The starting design was a 118-residue nanobody that sat against the bacterial toxin Doc (death on curing) with all three of its CDR loops.

Target sequence: MKIHWSVIAEDDLDAIYDYIAQDQPKNAERFTDKLVDSVEPLQDNPYMGRPVPEAEDRNDVRELIQQGYRILYLVQAEREQIQILTIFHGSLNLAGFPTKPWEV

Starting binder: EVQLVESGGGVVQPGRSLRLSCAASGFTVSVSIMHWVRQAPGKGLEWIGNIFLRGYLNYNPSLKSLVTISRDDSTNTLYLQMNSLRAEDTAIYYCARQDFESDELAYWGKGTLVTVSS

The two are predicted to dock like this:
Amino acid sequence: MKIHWSVIAEDDLDAIYDYIAQDQPKNAERFTDKLVDSVEPLQDNPYMGRPVPEAEDRNDVRELIQQGYRILYLVQAEREQIQILTIFHGSLNLAGFPTKPWEV
Amino acid sequence: EVQLVESGGGVVQPGRSLRLSCAASGFTVSVSIMHWVRQAPGKGLEWIGNIFLRGYLNYNPSLKSLVTISRDDSTNTLYLQMNSLRAEDTAIYYCARQDFESDELAYWGKGTLVTVSS
Repeated sequence: MKIHWSVIAEDDLDAIYDYIAQDQPKNAERFTDKLVDSVEPLQDNPYMGRPVPEAEDRNDVRELIQQGYRILYLVQAEREQIQILTIFHGSLNLAGFPTKPWEV
Repeated sequence: EVQLVESGGGVVQPGRSLRLSCAASGFTVSVSIMHWVRQAPGKGLEWIGNIFLRGYLNYNPSLKSLVTISRDDSTNTLYLQMNSLRAEDTAIYYCARQDFESDELAYWGKGTLVTVSS
């Protein structure tokens, strides 16, 4: 399956980079590179991530946990595509979002 | 170099509203995870909420209807709006910056005292 990064997920990566780079510019690149690299196995293993607990009935909404961050993705099997929806710190309460990432 | 200065505390009557400010220097609030925490006299710390990267908000469920967190990127300032204040809201209010490496609240201001009293 092809991996497609949403605009939201790209903006999330940039924000994470900037957050780290304020104090540790070299670590910012290393940390965000690991986040990007962690999704590559999804091409051959779309369901290797766990179901997102907040998306109770959606088996197509999955996540990877990487370095304390949640990487949410959608398996679009009919399109042979995986869409990276968003990346955020694991302490963020997803239930409080006005619009869930998979509802766009 | 990192500094956080809270202001806007004072004595206020029950039922009134109050907005606290947290002026930050040495870092950029808009690309940081920032928190509000309070400590009532003789009690432990109570987490109020935070503002996450790109502006996402989390609140303590028990305070969610009473508080609003916001920021002004042009002045590098975090805000806490509190409504319908009660005597039990009397506390020292702190802003804090979450540390990337530890995920702990590593940088704190001195706090601002809010006293809700007639």

Numbering runs sequentially along each chain rather than by an antibody scheme. CDR1 lay against Doc's Asp18, Tyr19 and Gln22, CDR2 reached from Doc's Asp11 across to Leu92 and Phe97, and CDR3 met Doc's Tyr19, Asp23, Gln24 and His89. Every structure and outcome here is a computed view of the interface, not a laboratory measurement.

## Mutant 1: Asn58Gln

In CDR2, Asn58 hydrogen-bonded to the backbone of Doc's Asn93. What Asn58Gln produced was tighter predicted binding, and the mutant became the current lead. Glutamine kept the bond and also rested against Doc's Leu92, probably thanks to its extra methylene.

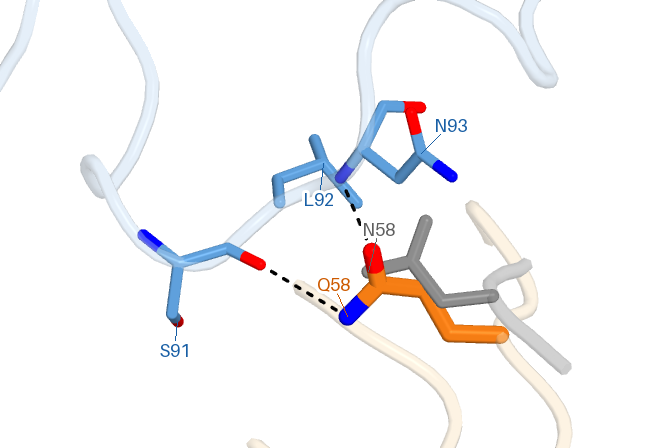
Asn58Gln, with the old side chain in gray, the new one in orange and Doc's Ser91, Leu92 and Asn93 in blue. Throughout, dashed lines are the polar contacts of just the one model drawn; a bond that most other predictions lack is treated as absent in the text.

## Mutant 2: Phe52Tyr

Phe52, also in CDR2, leaned on Doc's His89 and Leu92. Phe52Tyr was predicted to leave the binder holding Doc far more tightly, and it was carried forward. Tyrosine retained both contacts, reached Doc's Phe88 and hydrogen-bonded to the His89 backbone, although binder Tyr56 lost touch with Leu92. The hydroxyl plausibly added a polar anchor to a ring that already fitted.

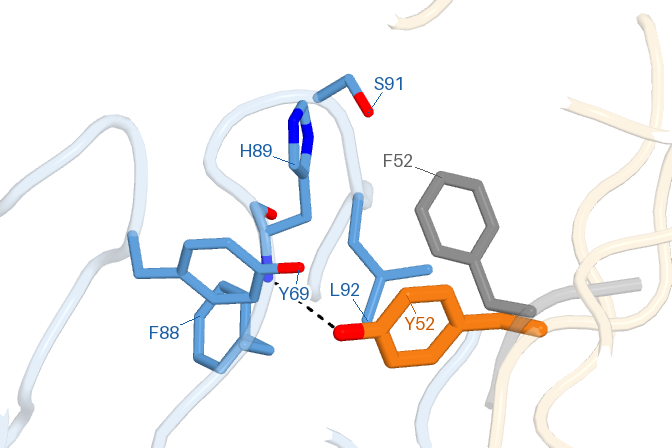
Phe52Tyr beside Doc's Phe88, His89 and Leu92.

## Mutant 3: Glu101Phe

In CDR3, Glu101 touched and hydrogen-bonded to Doc's Gln24. As modelled, Glu101Phe looked like a far worse binder than the current lead. The ring met Doc's Ile20, Gln24 and Asn27 but could not make that bond, and neighboring CDR3 contacts rearranged. Extra hydrophobic contact apparently did not repay the loss of a polar partner.

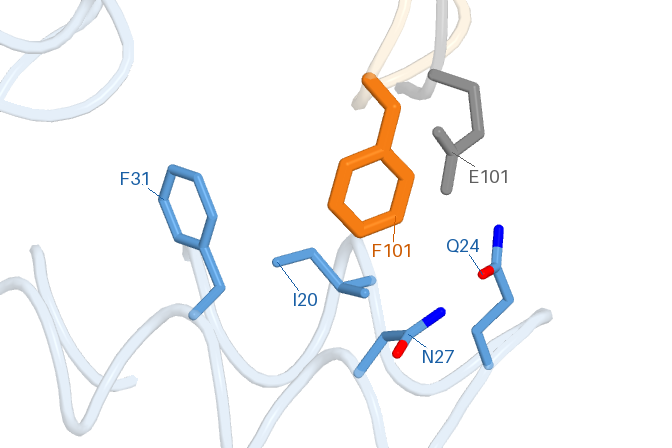
Glu101Phe among Doc's Ile20, Gln24, Asn27 and Phe31.

## Mutant 4: Asp103Ala

CDR3's Asp103 lay against Doc's His89 and hydrogen-bonded to it. Taken alone, Asp103Ala was expected to bind much less tightly than the current lead. Alanine only grazed the histidine, suggesting that the carboxylate's reach and bonding mattered in this pose.

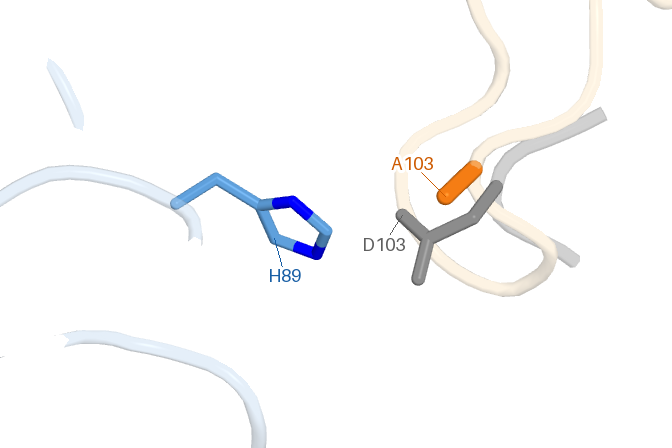
Asp103Ala next to Doc's His89.

## Mutant 5: Leu57Val

Leu57, in CDR2, had no lasting contact with Doc. Applied to this binder, Leu57Val was predicted to be roughly neutral, and leucine stayed. Valine found no partner either, which probably explains why the swap mattered so little.

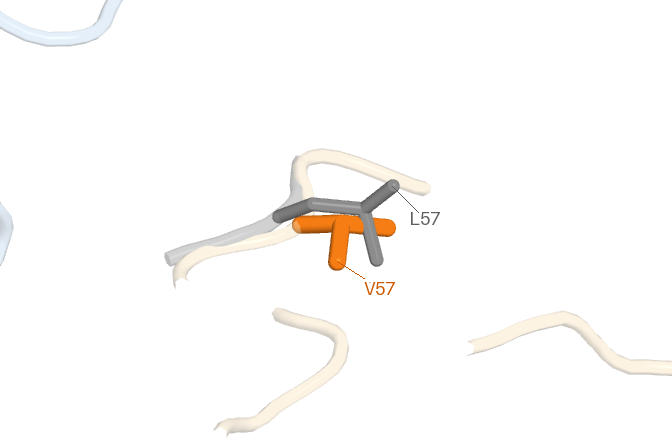
Leu57Val, with no Doc residue close enough to draw.

## Mutant 6: Gln58Asn

Binder Gln58 touched Doc's Leu92 and bonded to the Asn93 backbone. What the reversion Gln58Asn produced was weaker computed binding. The shorter amide merely brushed both residues, supporting the idea that length was glutamine's advantage.

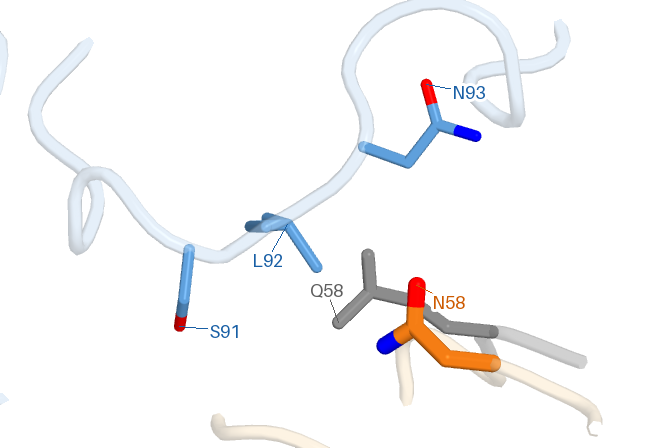
Gln58Asn near Doc's Ser91, Leu92 and Asn93.

## Mutant 7: Leu53Pro

CDR2's Leu53 nestled against Ala15, Ile16 and Tyr19 on a Doc helix. By prediction, Leu53Pro left the binder holding Doc far less tightly. No reliable pose emerged, so there were no new contacts to interpret. Proline may have both removed hydrophobic contact and distorted the loop.

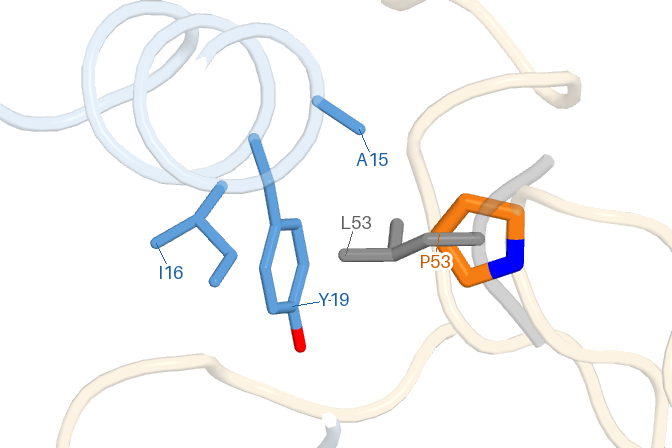
Leu53Pro with Doc's Ala15, Ile16 and Tyr19.

## Mutant 8: Arg54His

Next along the loop, Arg54 formed salt bridges with Doc's Asp11 and Asp12 and touched Ala15. The modelled Arg54His mutant looked like a worse binder than the current lead. Histidine reached the same residues and made hydrogen bonds, but no salt bridges. Being mostly uncharged at neutral pH, it probably suited this acidic patch less well.

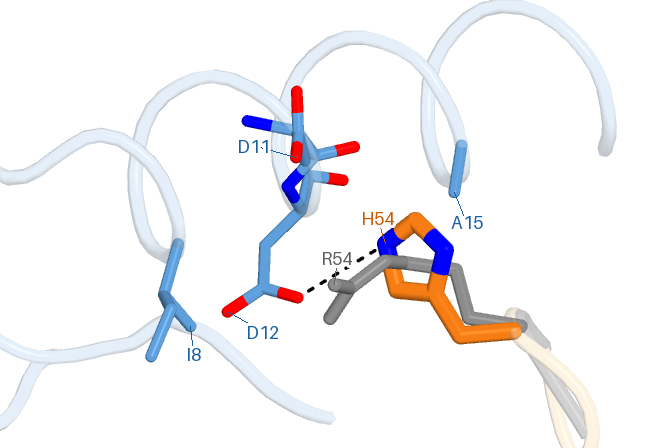
Arg54His beside Doc's Ile8, Asp11, Asp12 and Ala15.

## Mutant 9: Thr28Leu

In CDR1, Thr28 hydrogen-bonded through its backbone to Doc's Gln22. On its own, Thr28Leu was expected to bind about as tightly as the current lead, and it was not kept. Leucine made the same bond, which presumably depended little on the side chain.

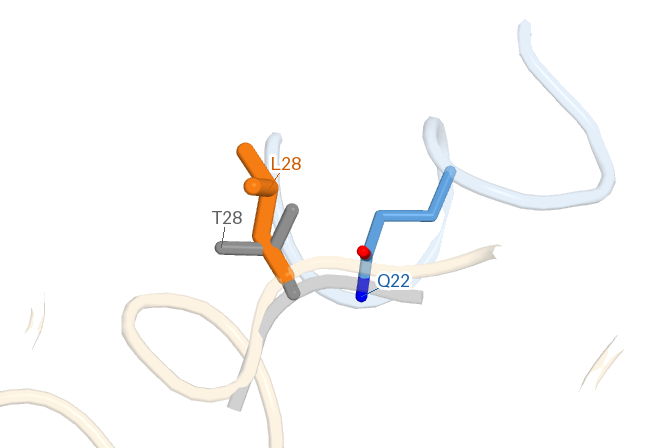
Thr28Leu next to Doc's Gln22.

## Mutant 10: Tyr52Ser

Binder Tyr52 rested on Doc's Phe88, His89 and Leu92 and bonded to the His89 backbone. Tyr52Ser was predicted to be highly detrimental. Serine kept only the Leu92 contact, while binder Phe100 and Asp103 lost their hydrogen bonds to Doc's Tyr19 and His89, respectively. A hydroxyl seemed of little use without a ring to position it and fill the space.

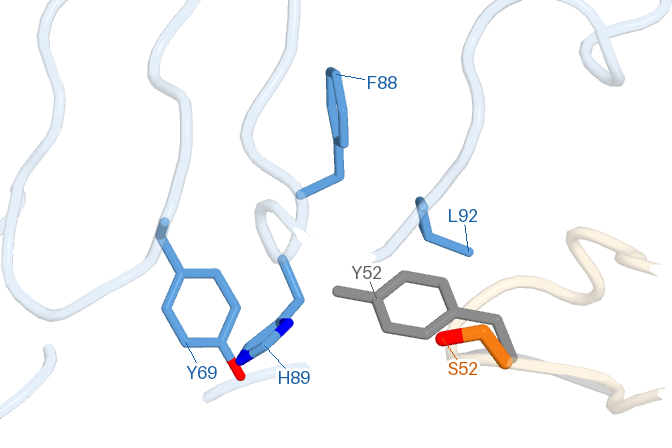
Tyr52Ser among Doc's Tyr69, Phe88, His89 and Leu92.

## Mutant 11: Arg97Tyr

CDR3's Arg97 formed a salt bridge with Doc's Asp23. Arg97Tyr produced weaker predicted binding. Tyrosine only skimmed Doc's Tyr19, Gln22 and Asp23, and the missing charge pair likely outweighed a backbone hydrogen bond gained from binder Gln98 to Tyr19.

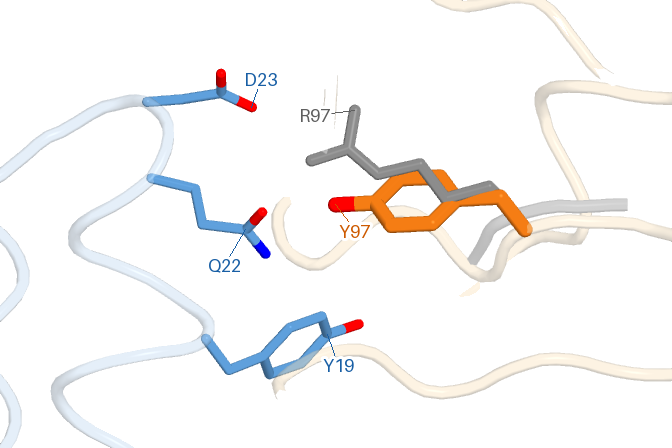
Arg97Tyr near Doc's Tyr19, Gln22 and Asp23.

## Mutant 12: Arg97Thr

Arg97Thr put a small polar residue in place of the same arginine, the partner of Doc's Asp23. In the prediction, it left the binder less tightly attached. Threonine made no persistent contact, and the same Gln98 bond appeared. Losing the salt bridge seemed costly whether the replacement was large or small.

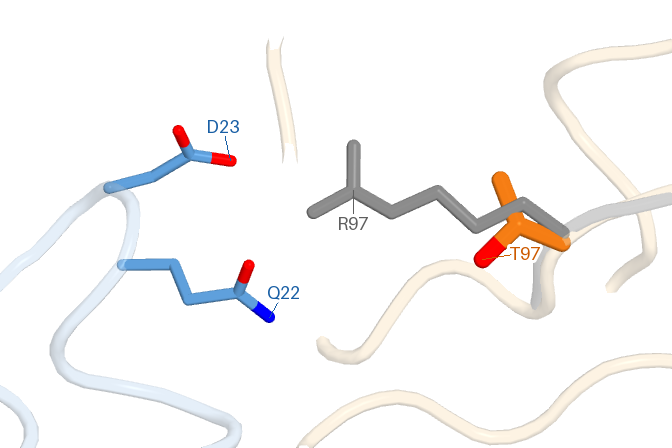
Arg97Thr with Doc's Gln22 and Asp23.

## Mutant 13: Gly55Asn

Gly55, in CDR2, had no stable contact with Doc. The Gly55Asn mutant looked like a better predicted binder than the current lead, and took its place. Asparagine touched Doc's Pro98, and the pose shifted. Binder Val31 gained contact with Doc's Ala15, while binder Ser32 and Ile33 made new interactions with Doc's Tyr19. In exchange, Val31 and Ser32 lost interactions with Doc's Gln22, and binder Tyr52 lost its bond to the His89 backbone. The gain may reflect this resettling as much as the new side chain's contact.

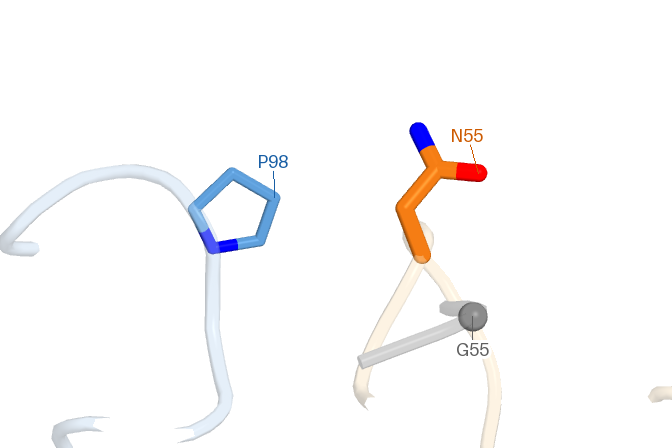
Gly55Asn beside Doc's Pro98, with the old binder laid onto the new pose.

## Mutant 14: Gln98Tyr

CDR3's Gln98 now hydrogen-bonded to Doc's Ser91 and, through its backbone, to Tyr19. Taken alone, Gln98Tyr was expected to bind far less tightly than the current lead. Tyrosine kept the backbone bond and pressed on Doc's His89 and Ser91, bonding to the histidine instead of the serine. Despite gains elsewhere, binder Ile33 and Arg97 lost interactions with Doc's Tyr19, so the bulky ring may have pried them loose.

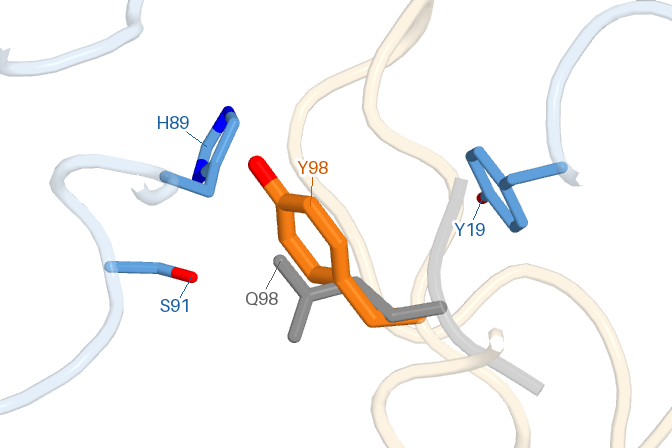
Gln98Tyr among Doc's Tyr19, His89 and Ser91.

## Mutant 15: Asp103Met

In the shifted pose, binder Asp103 only brushed Doc's His89 and Ser91. Applied here, Asp103Met was predicted to be about neutral, and aspartate stayed. Methionine settled against Ser91. Unlike the earlier alanine, it had no His89 hydrogen bond to lose, though its greater length could also explain the difference.

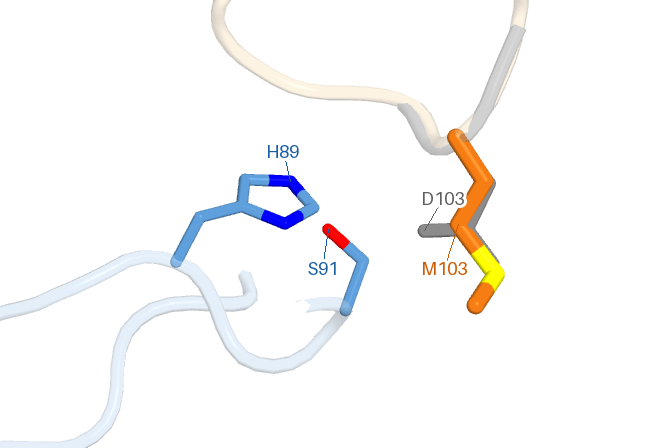
Asp103Met near Doc's His89 and Ser91.

## Mutant 16: Arg97Phe

Binder Arg97 still paired with Doc's Asp23, and now also lay against Tyr19 and bonded to its backbone. What Arg97Phe produced was weaker computed binding. Phenylalanine kept touching Tyr19 but lost both polar interactions, again pointing to the value of arginine's charged tip.

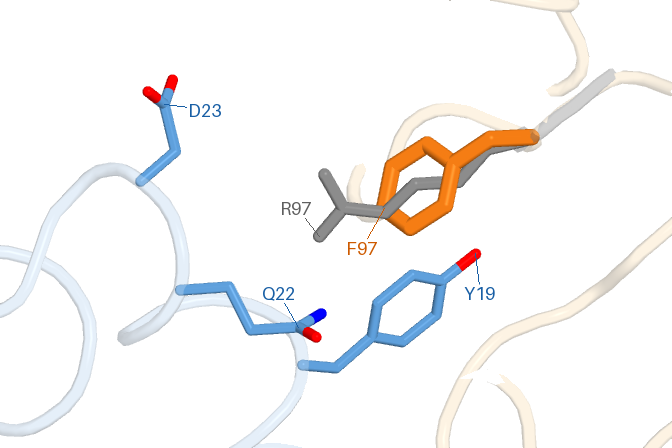
Arg97Phe beside Doc's Tyr19, Gln22 and Asp23.

## The final design

The best design was mutant 13, carrying Phe52Tyr/Gly55Asn/Asn58Gln. It was predicted to bind far better than the start, with a confidently modelled interface.

Final binder: EVQLVESGGGVVQPGRSLRLSCAASGFTVSVSIMHWVRQAPGKGLEWIGNIYLRNYLQYNPSLKSLVTISRDDSTNTLYLQMNSLRAEDTAIYYCARQDFESDELAYWGKGTLVTVSS

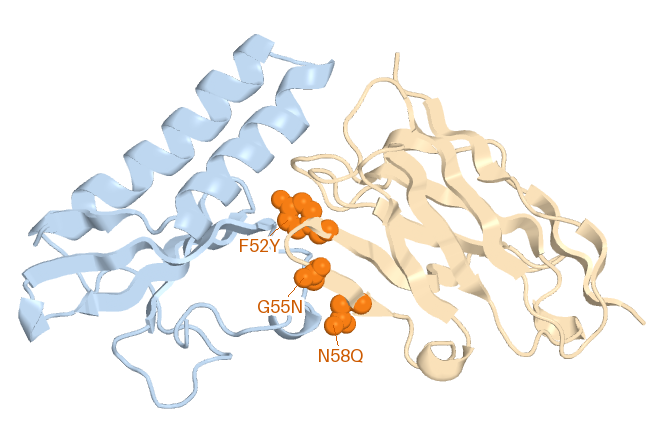
The final complex, with Doc in pale blue, the binder in pale orange and the side chains changed by Phe52Tyr/Gly55Asn/Asn58Gln as orange spheres.

## What Doc wants from a binder

The predictions favored positive charge opposite Doc's acidic helix residues, with binder Arg54 facing Asp12 and binder Arg97 facing Asp23. Along Doc's stretch from His89 to Pro98, they favored side chains combining reach with a polar end: tyrosine at binder position 52, asparagine at 55 and glutamine at 58. Doc's Tyr19 was the hub of the final interface, engaged by binder Ser32, Ile33, Arg97, Gln98 and Phe100, although positions 32, 33 and 100 were never edited.

The predictions argued against proline at binder position 53, shrinking Tyr52, replacing either arginine, and putting aromatic rings in place of the polar Gln98 or Glu101. Positions 28 and 57 tolerated the edits tried before the pose shifted. Position 103 fared badly with alanine before the shift but accepted methionine afterward, so a residue's role is worth rechecking whenever the binder moves.